# Designing a minibinder for the helical face of a DUF4440 protein

The site on this DUF4440 domain-containing protein from Bacteroidota posed a problem of mixed chemistry. Its helices placed nonpolar side chains close to charged and polar ones, so a binder had to cover greasy surface without leaving polar groups buried and unpaired.

Target sequence: MKDQIMTNKQQIELVMTAFVKAGDNSDINLLDVVLHEDFRVTSNRFMGTSGVTVIDKKQYIANVRKGVFGGIPRKMKIESINYCESIANVTLRLESAENHFVSYNSLFLDFDNRWKLIHNLAVVNAK

Starting minibinder, 66 residues: MTLEEFLESADEKAKEDVLIAFAVLLLYDKSDEEIISGLKRRGLPPDDEDLEAMKSEVREYIEENQ

Backbone model:
């Protein structure tokens, strides 16, 4: 007997929740599972720079491992989920003790029918 | 502490963190060995019965959040 089936929306919510919790808990193994192999983070004016920064999955996980990213608890609110066939967008609002975050996230349904995060676009503002 | 002790005594946020991680690993057909490794890194080494109990807890969690 197969385990119970999650709907697409349920899987997308689970993946986004797991992504946030994995970063907050520095759980690089969970990150490896939920991130698409072509995952990118794109940031505008990262750390006060004047340009666009793009990092890939390996770099993102390395930064979490080193403590450059993550390791700080955040409250999460999903503001919207939209999906069509094999693509999805999720808008998140996050809050830590010191910061507010807004992120726009893209997910793909992989060939194994598992939703994975492929792009994160985020802004961080001090409270 | 054991996994069973954790599930009985942890606050709801801490329990939810573990259930979410475990739900993803189950959804993505990760091996029991990978799951056990994740629990051990969290300080929650499972005994022989803990994995099946956790799978049941995860299924209930998913159903409640449909």
């Amino acid at each position: 007997m197969k385990d119970q089936i999650m709907t697409n929306k349920q899987q997308i919510e689970l993946v986004m929740t797991a992504f946030v919790k994995a970063g907050d808990n520095s759980d690089i193994n969970l990150l490896d599972v939920v991130l698409h192999e072509d995952f990118r983070v794109t940031s505008n004016r990262f750390m006060g720079t004047s340009g666009v920064t793009v990092i890939d999955k390996k770099q993102y996980i390395a930064n979490v491992r080193k403590g450059v990213f993550g390791g700080i608890p955040r409250k999460m609110k999903i503001e919207s989920i939209n999906y069509c066939e094999s693509i999805a967008n999720v808008t998140l609002r996050l809050e830590s003790a010191e910061n507010h975050f807004v992120s726009y996230n893209s997910l793909f349904l992989d060939f194994d029918n598992r939703w994975k995060l492929i792009h994160n676009l985020a802004v961080v503002n001090a409270k | 502490m054991t996994l069973e002790e954790f599930l009985e005594s942890a606050d709801e946020k801490a329990k939810e963190d573990v259930l979410i991680a475990f739900a993803v690993l189950l959804l993505y057909d990760k091996s029991d060995e990978e799951i056990i490794s994740g629990l051990k890194r969290r300080g929650l080494p499972p005994d022989d019965e803990d994995l099946e109990a956790m799978k049941s807890e995860v299924r209930e969690y998913i159903e409640e959040n449909q």

Every structure and every effect on binding described here came from computation, not experiment. Each step was made on the best design so far and compared with it; substitutions were always in the binder.

## Helix 2 and helix 4

The first step changed Y to F at position 28, at the end of helix 2. The tyrosine had no reliable contacts, because the starting design could not be placed on the target with confidence. The substitution was expected to help and was kept. F28 lay against target V15, V33, R114 and K116. Valines and the aliphatic stems of basic residues probably suited a ring with no hydroxyl to bury.

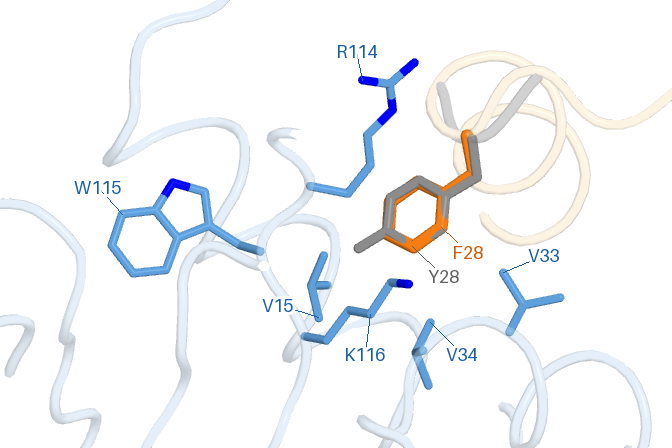
Y to F at position 28, with the old side chain gray, the new one orange, and target residues including V15, V33, R114 and K116 blue. Here and below, any dashes link polar atoms that lie close in one sampled model; some don't hold up in repeat predictions, and the text doesn't count them.

Next, F to V at position 28 replaced that ring, while V to I at position 58 altered a helix 4 residue that grazed target M1. Computed binding fell sharply, and the pair was dropped. The binder no longer had a dependable placement. Valine was plausibly too short to fill the ring's space, although I58 may have shared the blame.

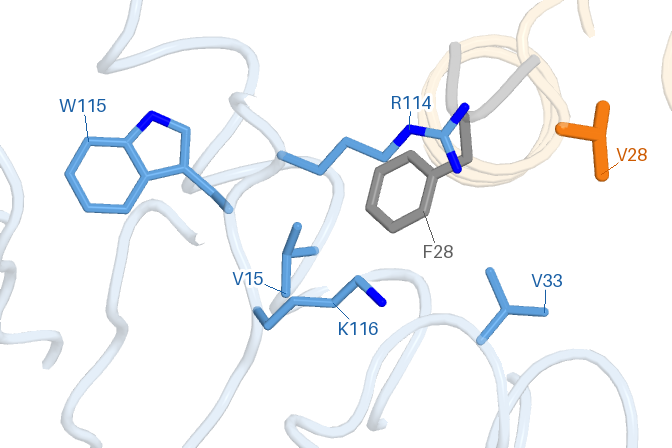
F to V at position 28, with target V15, V33, R114, W115 and K116.

I to F at position 62 enlarged a helix 4 side chain that rested on target M1 and M6. This design was predicted to bind more tightly and was carried forward. F62 met target M1 and L14, suggesting that the ring reached further across the nonpolar surface. Binder A21 gained contact with target L30, and the backbone hydrogen bond to target R114 passed from binder L27 to F28.

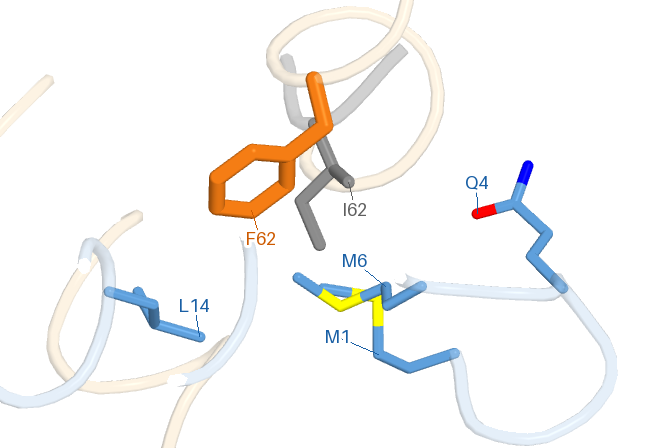
I to F at position 62, with target M1, Q4, M6 and L14.

The following step combined I to V at position 20 with N to Q at position 65. I20 had touched target L14, T17, A18 and K21, whereas N65 had no lasting partner. Computed binding went up, and both were kept. V20 retained all those contacts except L14, and Q65 stayed unengaged. The smaller valine may have fitted the target helix better, but neither substitution was tested alone.

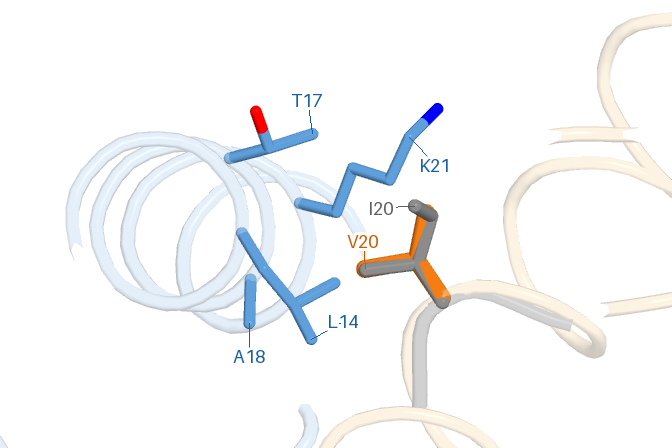
I to V at position 20, with target L14, T17, A18 and K21.

## The scaffold and the interface rim

F to G at position 22 changed a helix 2 residue with no persistent target contact. The result was predicted to bind far more weakly, so F22 stayed. Glycine made no contact either, but binder L25 left target V33, and the hydrogen bond to target R114 reverted to binder L27. The ring probably supported the binder's own fold, and glycine also tends to destabilize helices.

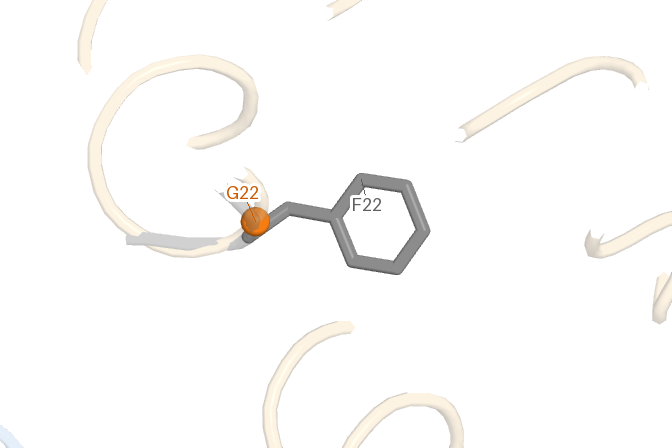
F to G at position 22, with no target residue near enough to show.

K to S at position 13 came with D to G at position 29. The lysine had brushed target N25 and P73, and the aspartate target K2 and R114. Together they were expected to hurt and were discarded. S13 only skimmed target K21, as G29 did target R114. Losing a negative charge near basic residues, or loosening the loop after helix 2, could have contributed.

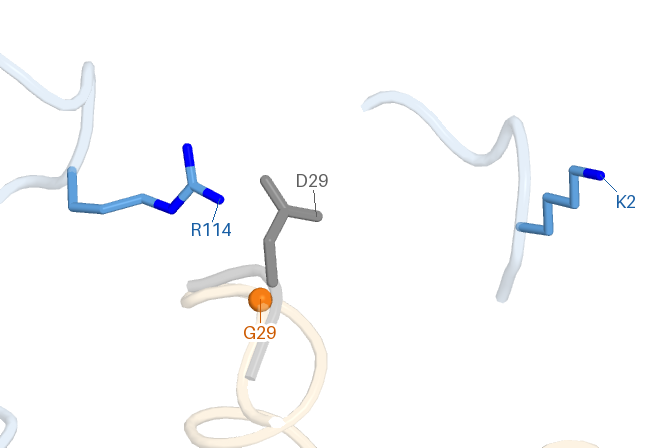
D to G at position 29, with target K2 and R114.

In helix 4, K to G at position 55 removed a side chain that had no regular partner on the target. Computed binding dropped steeply, and K55 was retained. The complex could no longer be modelled with confidence. Lost contacts did not explain this; a less stable helix might.

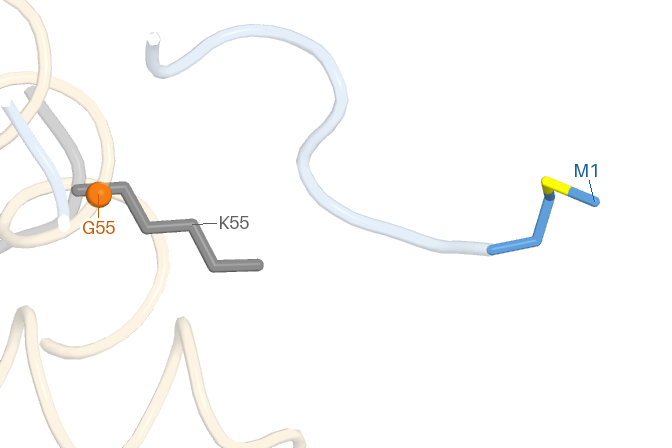
K to G at position 55, with target M1.

## Helix 3 and target D27

R to Y at position 42 replaced a helix 3 arginine that formed a salt bridge with target D27. Predicted binding was essentially unchanged, so the substitution was not adopted. Y42 hydrogen-bonded to the same aspartate, binder R41 reached the backbone of target N25 and S26, and binder V24 met target A18. These gains apparently offset the lost salt bridge.

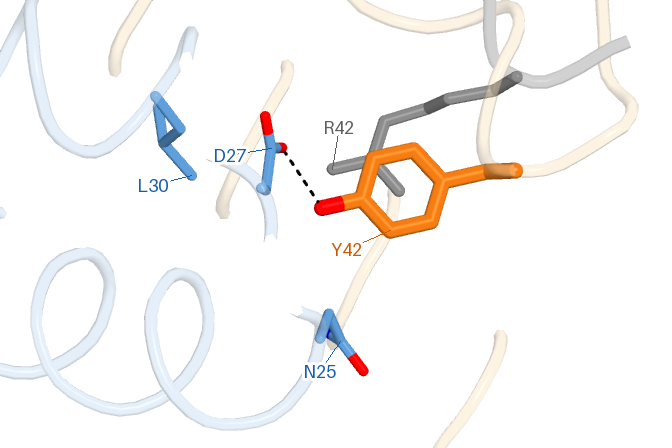
R to Y at position 42, with target N25, D27 and L30.

R to Y at position 42 was then paired with F to L at position 62, whose ring by now leaned on target L14. The combination was predicted to bind more tightly and became the best design so far. Y42 again exchanged the salt bridge for a hydrogen bond, while binder L62 and L27 settled against target M1. Since Y42 alone had been neutral, the gain seemed to need L62, by itself or together with the tyrosine.

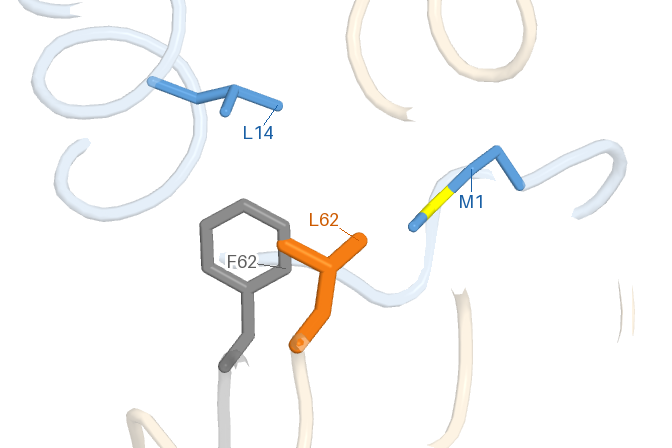
F to L at position 62, with target M1 and L14.

## The patch around target V33

L to I at position 25 reshaped a helix 2 side chain in light contact with target V33. Computed binding went down, and leucine stayed. I25 had no stable contact, and binder V24, L27 and R41 each lost an interaction. Branching close to the backbone may have disturbed how the helix sat.

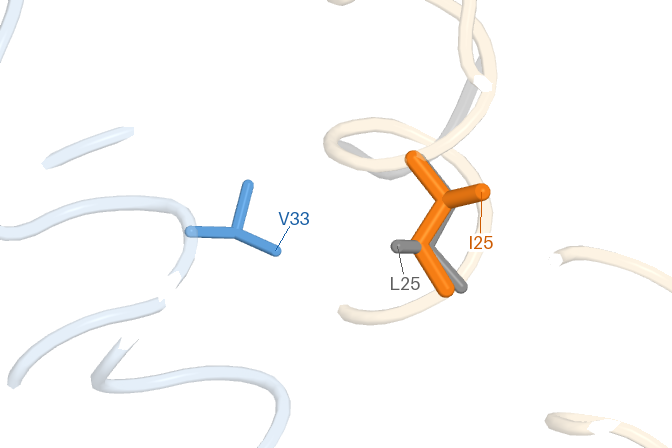
L to I at position 25, with target V33.

Another step made L to D at position 25 and K to M at position 30. Both old residues had touched target V33, the loop lysine more fully. The pair was expected to hurt badly and was rejected. M30 covered target L30 and V33, but D25 found no partner, and binder V24 lost target A18. A carboxylate in place of leucine was the likelier culprit, though its effect was not isolated.

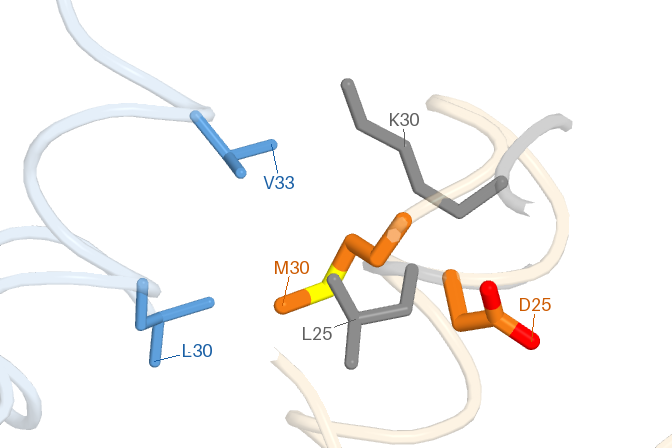
L to D at position 25 and K to M at position 30, with target L30 and V33.

L to F at position 25, beside target V33, was then combined with F to S at position 28, where the ring sat among target V15, V33, R114 and K116. This design was predicted to bind more weakly and was set aside. F25 spread over target N29, L30 and V33, whereas S28 only grazed target V33 and R114. The new ring apparently could not make up for the one removed.

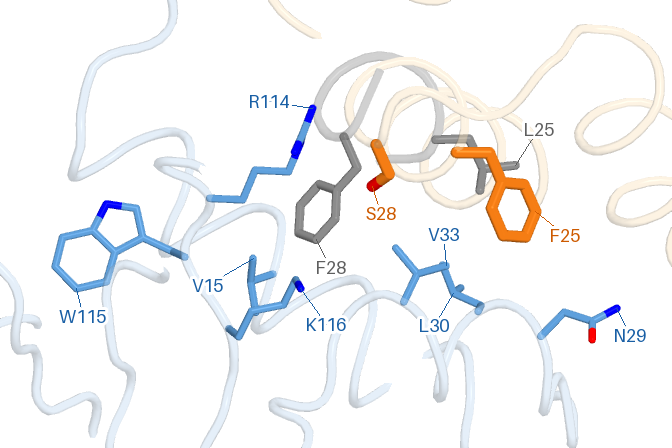
L to F at position 25 and F to S at position 28, with target residues including V15, L30, V33 and R114.

## The target's N-terminal region and K21

P to E at position 45 changed a loop residue with no settled target contact, and L to F at position 62 restored the ring where leucine had touched target M1. Computed binding rose, and both were carried forward. E45 remained unengaged, but F62 now lay on target M6, Q10 and L14, with a backbone hydrogen bond to Q10. Binder R59 also met target I5. Because leucine had featured in an earlier gain, the preference at position 62 probably depended on context, perhaps including the altered loop.

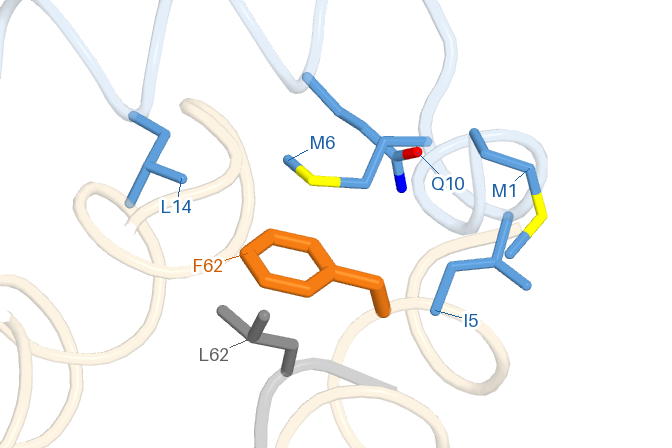
L to F at position 62, with target M1, I5, M6, Q10 and L14.

D to Y at position 17 accompanied Q to W at position 66. D17 had formed a salt bridge with target K21 and a hydrogen bond to target N25, while Q66 had hydrogen-bonded to the backbone of target I5. The variant was predicted to bind much more weakly and was dropped. Y17 contacted target K21, N25 and D27, hydrogen-bonding to the last, and W66 rested on target M6 and Q10. Binder D29 lost its salt bridge with target R114. Added aromatic packing seemed a poor trade for these polar pairings.

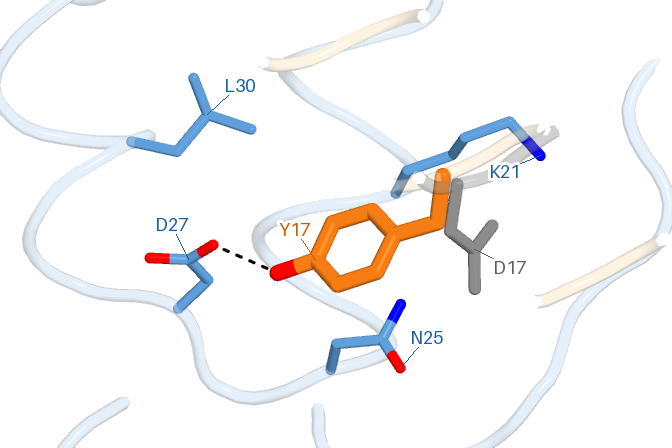
D to Y at position 17, with target K21, N25, D27 and L30.

D to S at position 11 removed a charge from a loop residue lacking any consistent target contact. Computed binding hardly moved, and D11 stayed. Serine was equally uninvolved, which probably explained the indifference.

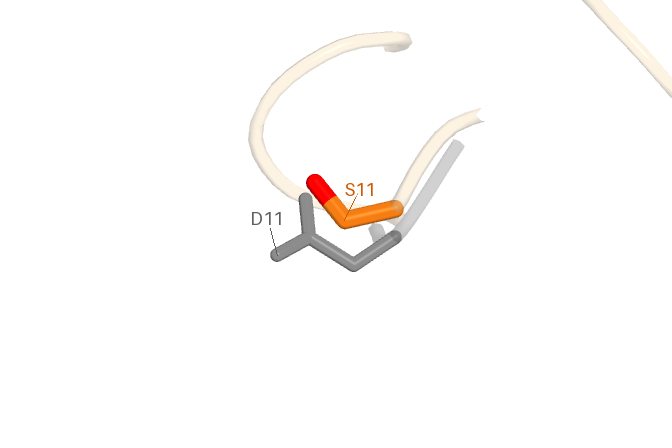
D to S at position 11, with no target residue near enough to show.

E to Q at position 16 was tried with Q to H at position 66. E16 had lain against target K21 in a salt bridge, and Q66 had bonded to the backbone of target I5. The pair was expected to make little difference and was not kept. Q16 only brushed target K21, while H66 hydrogen-bonded to target Q10. Binder D17 may have been partner enough for the lysine, or the two effects may have cancelled.

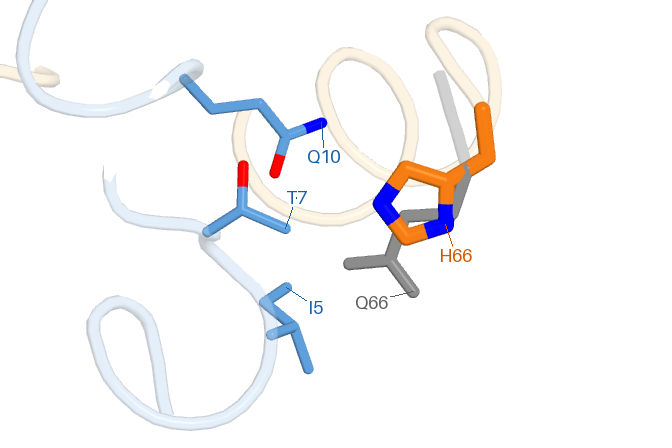
Q to H at position 66, with target I5, T7 and Q10.

## The whole interface

The best design overall carried V20, F28, Y42, E45, F62 and Q65. It was predicted to bind far more tightly than the start, with a confidently modelled interface.

Final sequence: MTLEEFLESADEKAKEDVLVAFAVLLLFDKSDEEIISGLKRYGLEPDDEDLEAMKSEVREYFEEQQ

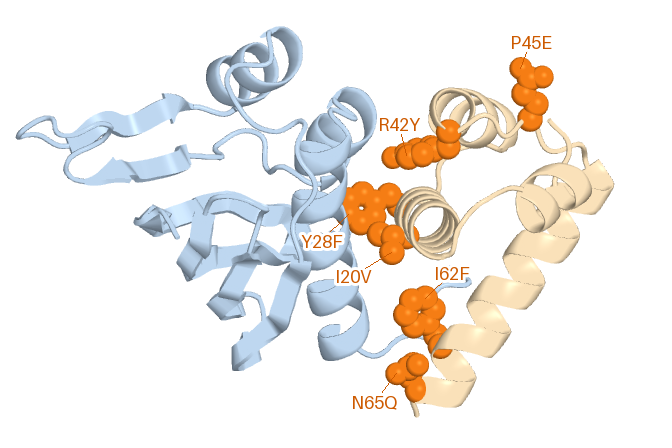
The final complex, with the target pale blue, the binder pale orange, and side chains that differ from the start as orange spheres.

The predictions favored a nonpolar center: binder F28 among target V15, V33, R114 and K116, and small binder residues V20, A23 and V24 along the target helix bearing L14 and A18. Position 62 suited a hydrophobic side chain, ultimately phenylalanine against target M6, Q10 and L14. Around this center, they favored polar partners: acidic binder residues at 17 and 29 facing target K21 and R114, and binder R41 with a hydrogen-bond donor at 42 facing target D27. They disfavored designs with a small residue at 28, a replacement for L25, aromatics at both 17 and 66, or glycine at helical positions 22 and 55, even though those two made no lasting contact with the target.